Mutations in an antibody Fv designed against an archaeal toxin-antitoxin repressor

The target is an archaeal cytotoxic translational repressor of a toxin-antitoxin stability system.

Target sequence: MSYNVLIAADAREYVSVLDEKSTRIVKENLRKLADDPYPRPKSGSGDQEKVVVDGEEIYRLHIGRTHTAFYDVLEGENEVRVVEIMDIDEAHRRYD

Starting Fv, with heavy (HC) and light (LC) chains each numbered sequentially: VH: EVQLQESGPSLVKPSQTLSLTCSVTGDSDSKLTVSWIRKFPGNKLEYMGYIDAKGEPGYHPSLKSRISITRDTSKNQHYLQLSSVTTEDTATYYCANTKKGYWGEGTLVTVSA VL: DIVLTQSPATLSVTPGDSVSLSCRASQSVGFYRHWYQQKSHESPRLLIKYITTLASGIPSRFSGSGSGTDFTLSINSVETEDFGMYFCQQSYMDDITFGGGTKLEIK

The predicted pose of the binder on its target:
Amino acid sequence: MSYNVLIAADAREYVSVLDEKSTRIVKENLRKLADDPYPRPKSGSGDQEKVVVDGEEIYRLHIGRTHTAFYDVLEGENEVRVVEIMDIDEAHRRYD
Amino acid sequence: EVQLQESGPSLVKPSQTLSLTCSVTGDSDSKLTVSWIRKFPGNKLEYMGYIDAKGEPGYHPSLKSRISITRDTSKNQHYLQLSSVTTEDTATYYCANTKKGYWGEGTLVTVSA
Amino acid sequence: DIVLTQSPATLSVTPGDSVSLSCRASQSVGFYRHWYQQKSHESPRLLIKYITTLASGIPSRFSGSGSGTDFTLSINSVETEDFGMYFCQQSYMDDITFGGGTKLEIK
């Protein structure tokens, strides 16, 4: 049930320059991926979604309307790999 | 503007510790993640490791037993130590922030008896 | 380690030619694929980040593309200042690696 959440260097760099409140919010939200990293089908939108970039599936997590985390789920390794975090405006420019 | 500059000895004997300094200007808040990369003869690049803005390092597994990356925020300097060097460690060493594209000029370190 | 294999090792061209440099990753790295240029006696210079995005100050004759584990740097109408080494890089997680390089040289 629980996954090991690994945070890549790019994501650590993003967090390292946040204030203490934002750091806590981001870390709390990332920790939730350990229990439930998959989007849940519901009517309406949720915090997590699957996206396809360059033919590869990746997931994103919206945090506090300001941050977006991009992550992979590796079932064979029981891992969630948080590859990058960016602000929502940058995420829009890059993926939307 | 952010500038990075490597310094240290150009010649190191086998079995000794290679010690290099990266001086950073234009980053007064010490928020920059600094990575170390080396280029071997033959133009092969190897990522060695980094230290983030909170002072936490990460190392390439092949170097983990020999490498130490540290910093002094009061001097805006970052340090690379590579122990037990051999001639195979001869390379040009760079400090950089690869995500933002900031690179030092590089310093050639020759390991020779 | 994720291995990046660049081809060709050397590409000899005349200024004005258009060229493509290839990089193949040993496994998928998503869009965390980048290109660097390094001229003699200079530090590496970021050209393309995230497959297709030009880095600041890079001329539009450079472009990137990618599919699956393959990605490509294209130079439309090579200029004399473009000769040098080109490296691909991936930054997926903490396993950051570079390709072996392609030398672009004058014919």

All structures and binding outcomes described here are computed predictions, and none is an experimental measurement.

Trial 1. LC S91→D/D94→K, in CDR-L3, ranks worse than the starting design. LC S91 originally grazes target D10, and LC D94 hydrogen-bonds to the backbone of target A9. The variant cannot be placed reliably on the target. A new carboxylate beside D10 and the loss of a hydrogen-bond acceptor are both plausible costs, but the paired mutations cannot be judged separately.

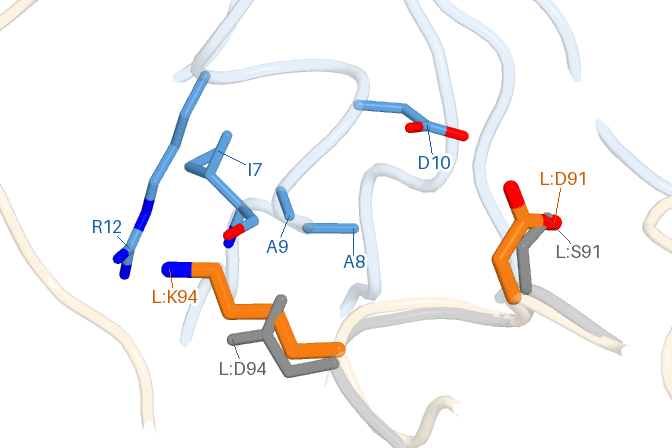
LC S91→D/D94→K overlaid on the earlier pose near target A9, D10 and R12, with old side chains gray, new ones orange and target residues blue. Each close-up shows one of several predicted models, with close polar atoms joined by dashes; the text counts only contacts that most of the models share.

Trial 2. HC Y50→Q, in CDR-H2, is predicted to be neutral. The tyrosine rests against target A9 and hydrogen-bonds to target R12, whereas glutamine holds no lasting contact. These interactions apparently contribute little at this stage, and the starting design is kept.

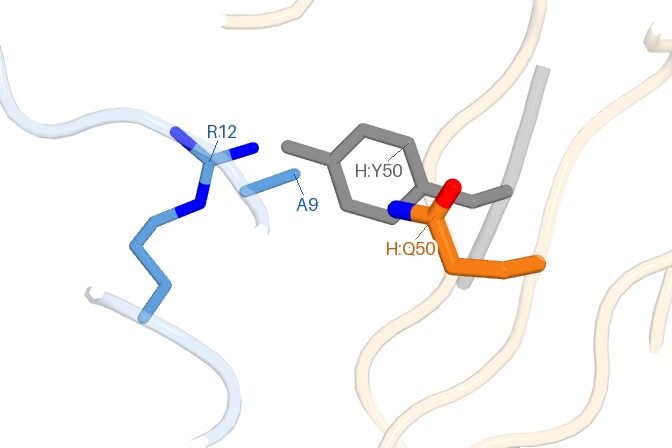
HC Y50→Q beside target A9 and R12.

Trial 3. LC Y32→I, in CDR-L1, is predicted to be beneficial. The tyrosine lies against target strand residues V83 and E84. Isoleucine keeps the V83 contact, and neighboring LC F31 gains one with target I58. A smaller aliphatic side chain may let the loop settle more closely onto this nonpolar patch. The variant becomes the best design so far.

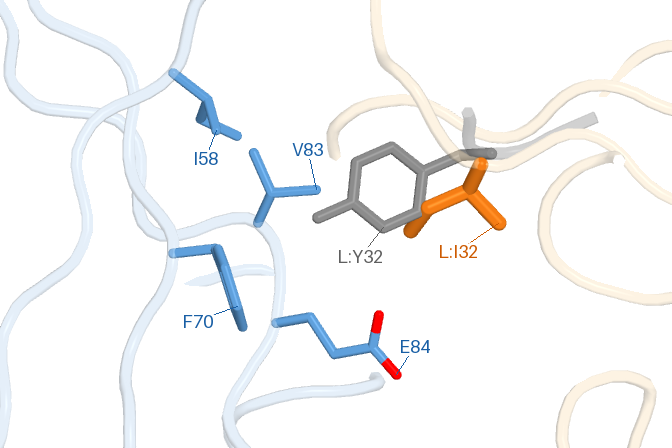
LC Y32→I with target I58, F70, V83 and E84.

Trial 4. With LC Y92→H, in CDR-L3, computed binding goes down. The tyrosine hydrogen-bonds to target D72 while leaning on target R81 and V83, and the histidine variant has no dependable binding geometry. The shorter, more polar ring probably cannot both reach the carboxylate and cover the neighboring surface, so tyrosine stays.

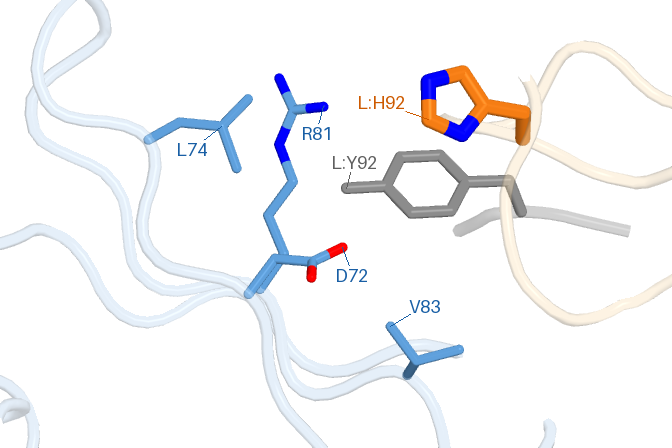
LC Y92→H overlaid on the earlier pose, with target D72, L74, R81 and V83.

Trial 5. HC K31→S, in CDR-H1, is predicted to be harmless. The lysine touches target S16 and V17 and hydrogen-bonds to the S16 backbone. Serine only skims these residues and target E13, while LC Y92 gains packing against target D72. The lysine seems dispensable, but replacing it brings no advantage and the mutation is not kept.

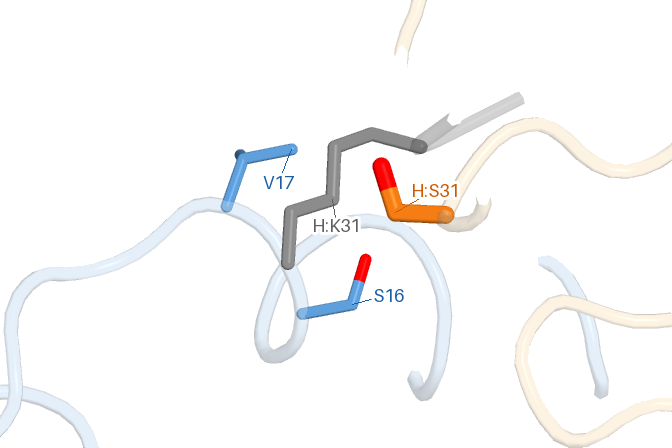
HC K31→S beside target S16 and V17.

Trial 6. HC K99→V, in CDR-H3, is predicted to be strongly deleterious. The lysine lies along target D10 and hydrogen-bonds to its backbone; with valine, the complex has no well-defined pose. Valine lacks the reach, the donor group and the positive charge, all of which likely matter in this acidic part of the target. Lysine is retained.

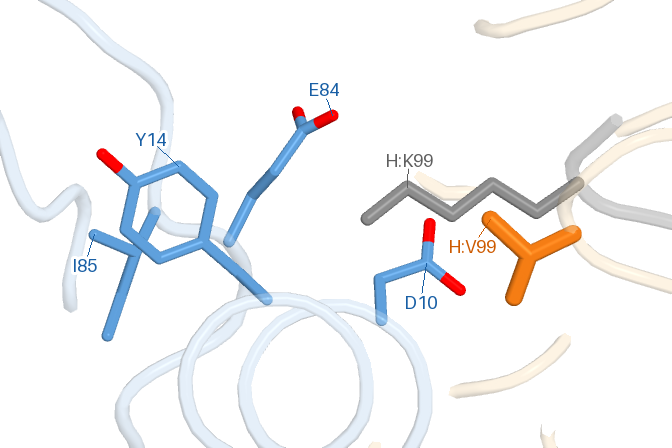
HC K99→V with target D10, Y14, E84 and I85.

Trial 7. LC Y50→R, in CDR-L2, ranks worse than the best design so far. The tyrosine hydrogen-bonds to target E84 and nestles against E84 and R94. Arginine forms salt bridges with target E84 and E90, but also brings its positive charge close to R94. In addition, LC M93 loses target V83 and LC D94 loses its bond to the target A9 backbone. Repulsion and these losses may outweigh the new ion pairs.

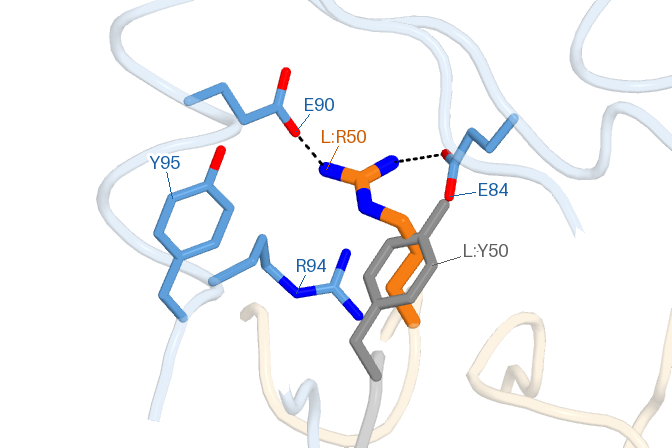
LC Y50→R among target E84, E90, R94 and Y95.

Trial 8. Computed binding goes up with HC K54→R, in CDR-H2. The lysine sits near the like charge of target K27 without a steady favorable contact. Arginine is also near K27, but it hydrogen-bonds to the backbone of target V15, S16 and L18 and to T23, and fits against S16 and T23. HC D52 and A53 gain contact with S16 as well. Since the charge is unchanged, the benefit probably comes from the guanidinium group, which can donate to several carbonyls at a helix end. This is now the best design so far.

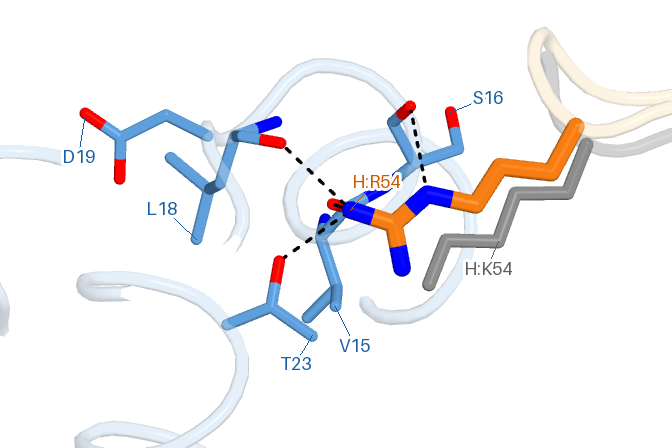
HC K54→R with target V15, S16, L18, D19 and T23, the old binder overlaid on the new pose.

Trial 9. HC K31→Y is predicted to be harmful and is discarded. Here the lysine only brushes target V17, and tyrosine only brushes target S16. HC T33 gains a hydrogen bond to target E13 and HC D52 a salt bridge to target R12, but HC D52, A53 and R54 all lose their packing against S16. As serine was tolerated, the likely problem is a bulky ring that unsettles CDR-H2.

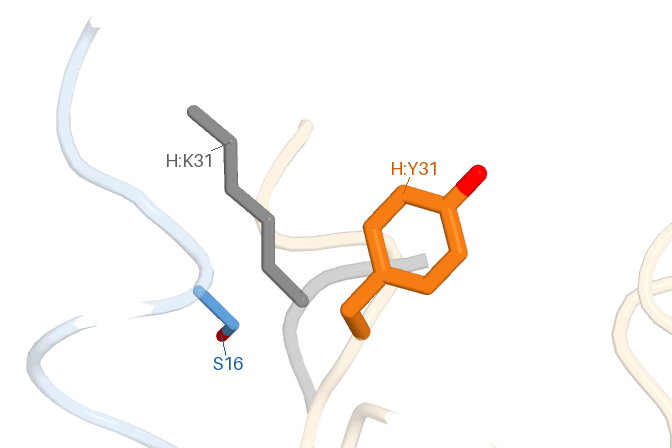
HC K31→Y near target S16, the old binder overlaid on the new pose.

Trial 10. LC M93→F, in CDR-L3, ranks worse. Methionine contacts target L6, A8 and R81, and phenylalanine extends this to I7, V82 and V83. Across the interface, however, HC A53 parts from target S16 and HC R54 no longer lies against target T23. The rigid ring may shift the whole Fv, buying local contact at the heavy chain's expense. Methionine stays.

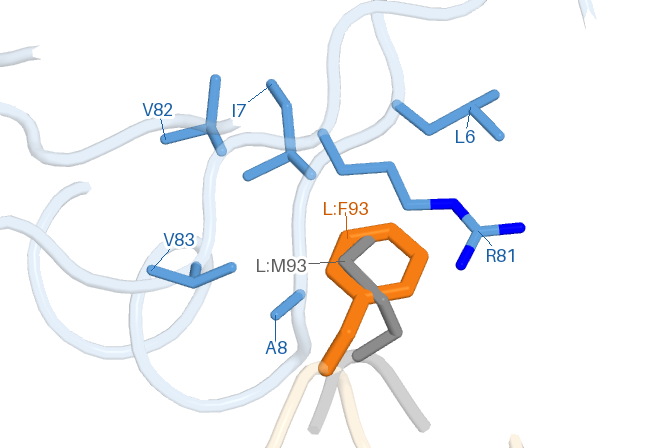
LC M93→F against target L6, I7, A8, R81, V82 and V83.

Trial 11. LC S91→E makes computed binding go down sharply. The serine hydrogen-bonds to target D10, and the glutamate variant finds no convincing pose. Exchanging a small donor for a larger acid probably sets like charges against each other. This agrees with trial 1, where the poorer variant also carried an acid at this position.

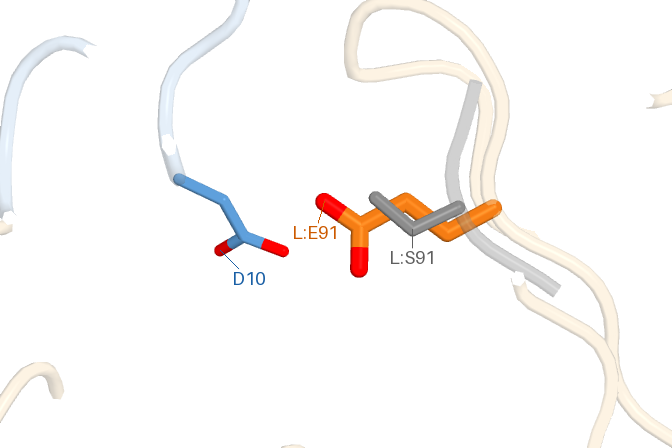
LC S91→E beside target D10.

Trial 12. LC Y50→K is predicted to be deleterious. Lysine replaces the tyrosine's hydrogen bond to target E84 with a salt bridge, but, like arginine, it lies against positively charged target R94. HC K99 also loses its bond to the target D10 backbone, and LC I51 its contact with target D54. Both cationic replacements suggest that an uncharged ring better suits a site flanked by opposite charges.

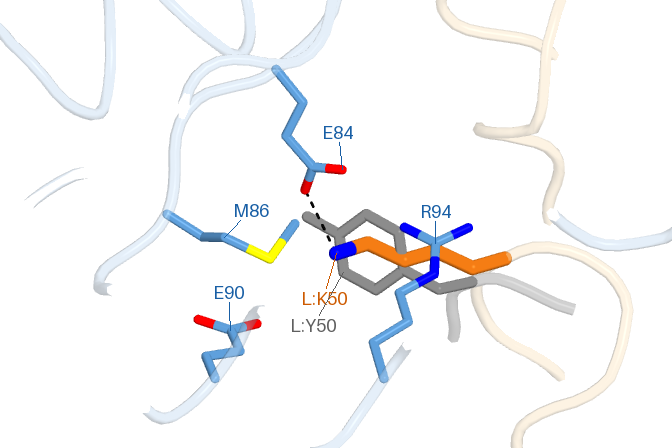
LC Y50→K among target E84, M86, E90 and R94.

Trial 13. LC I51→K, in CDR-L2, also ranks below the best design so far. Both side chains touch target loop residue D54, and the lysine forms no salt bridge with it. Meanwhile target E84 loses its salt bridge with HC K99 and its contact with LC F31. The local contacts do not explain these more distant losses.

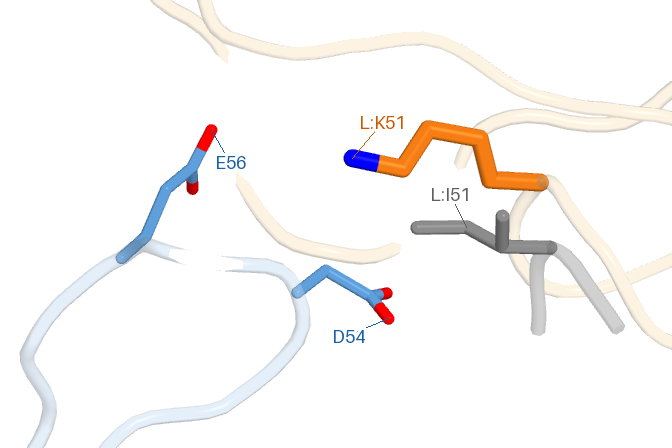
LC I51→K near target D54 and E56.

Trial 14. LC G30→I/M93→T, spanning CDR-L1 and CDR-L3, is predicted to be helpful. The glycine has no stable contact, whereas isoleucine lies across target E56, I58 and D72. Threonine gives up the methionine's packing against target L6, A8 and R81, only grazing A8, A9 and R81. Target E56 gains a backbone hydrogen bond from LC F31 and a salt bridge with LC R33, although LC S91 loses its bond to target D10. Better coverage of the strands may explain the gain, but neither mutation is tested alone. Both enter the best design so far.

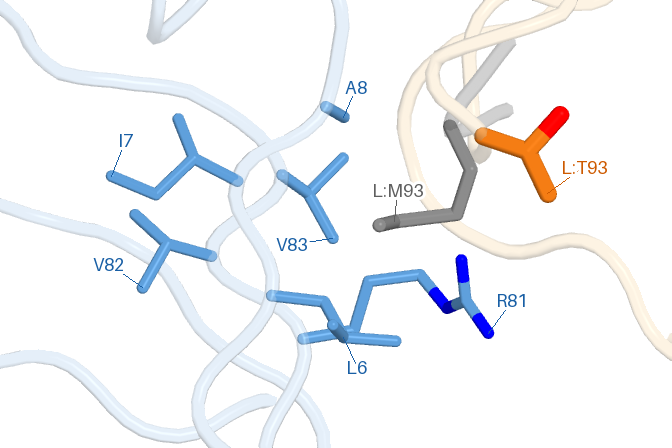
LC M93→T with target L6, I7, A8, R81, V82 and V83.

Trial 15. LC I96→K, in CDR-L3, leaves computed binding about unchanged. Isoleucine touches target A9, while lysine forms a salt bridge with target D10. LC D94 regains its bond to the A9 backbone, but HC K99 loses packing against D10, and LC I30 and F31 lose interactions with target E56. Gains and losses appear to cancel, and isoleucine is kept.

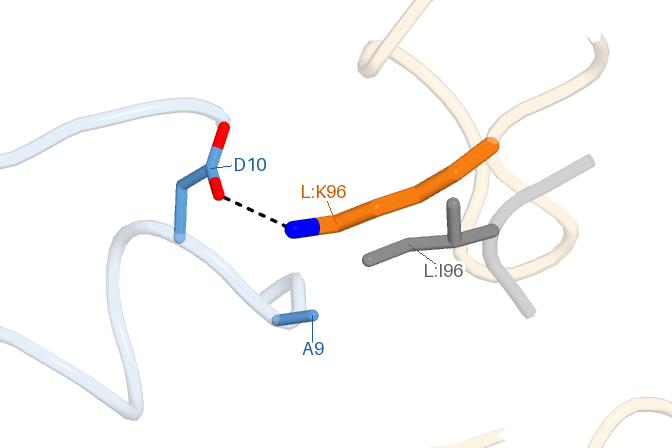
LC I96→K beside target A9 and D10.

Trial 16. HC A53→I, in CDR-H2, ranks far worse. Alanine sits against target S16; isoleucine touches target V17 and makes a backbone-to-backbone hydrogen bond with S16. Despite new hydrogen bonds elsewhere, HC R54 loses its bond to the target V15 backbone and its packing against S16, and HC Y50 loses its bond to target R12. The branched side chain probably displaces the loop that positions the arginine.

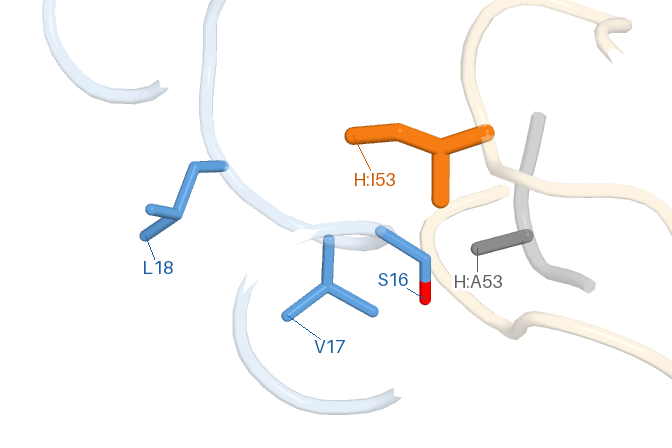
HC A53→I with target S16, V17 and L18.

The best design overall comes from trial 14 and carries HC K54→R and LC G30→I/Y32→I/M93→T. It ranks far better than the start, and its predicted interface is of moderate confidence.

Final sequence: VH: EVQLQESGPSLVKPSQTLSLTCSVTGDSDSKLTVSWIRKFPGNKLEYMGYIDARGEPGYHPSLKSRISITRDTSKNQHYLQLSSVTTEDTATYYCANTKKGYWGEGTLVTVSA VL: DIVLTQSPATLSVTPGDSVSLSCRASQSVIFIRHWYQQKSHESPRLLIKYITTLASGIPSRFSGSGSGTDFTLSINSVETEDFGMYFCQQSYTDDITFGGGTKLEIK

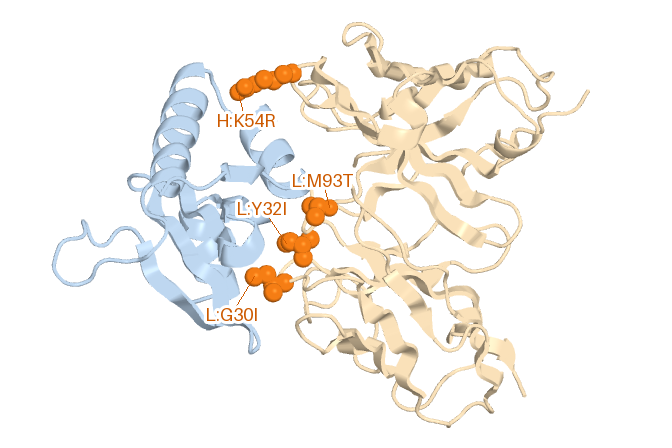
The final complex, with the target pale blue, the binder pale orange and side chains that differ from the start as orange spheres.

On the target's helical side, the predictions favor arginine at HC 54, bonding to the backbone of target V15, S16 and L18, with a small alanine beside it at HC 53. They favor lysine at HC 99, reaching target D10 and E84. HC 31 and HC 50 are more forgiving, accepting serine and glutamine respectively.

On the strands, they favor nonpolar side chains at LC 30 to 32, covering target I58, F70 and V83, with LC I30 supported only alongside LC T93. Tyrosines are preferred at LC 92 and LC 50, where they combine packing with hydrogen bonds to target D72 and E84.

The predictions argue against an acid at LC 91, a positive charge at LC 50 or 51, and bulky replacements at HC 31, HC 53 or LC 93. Added salt bridges or packing are not enough to raise computed binding when established contacts elsewhere give way.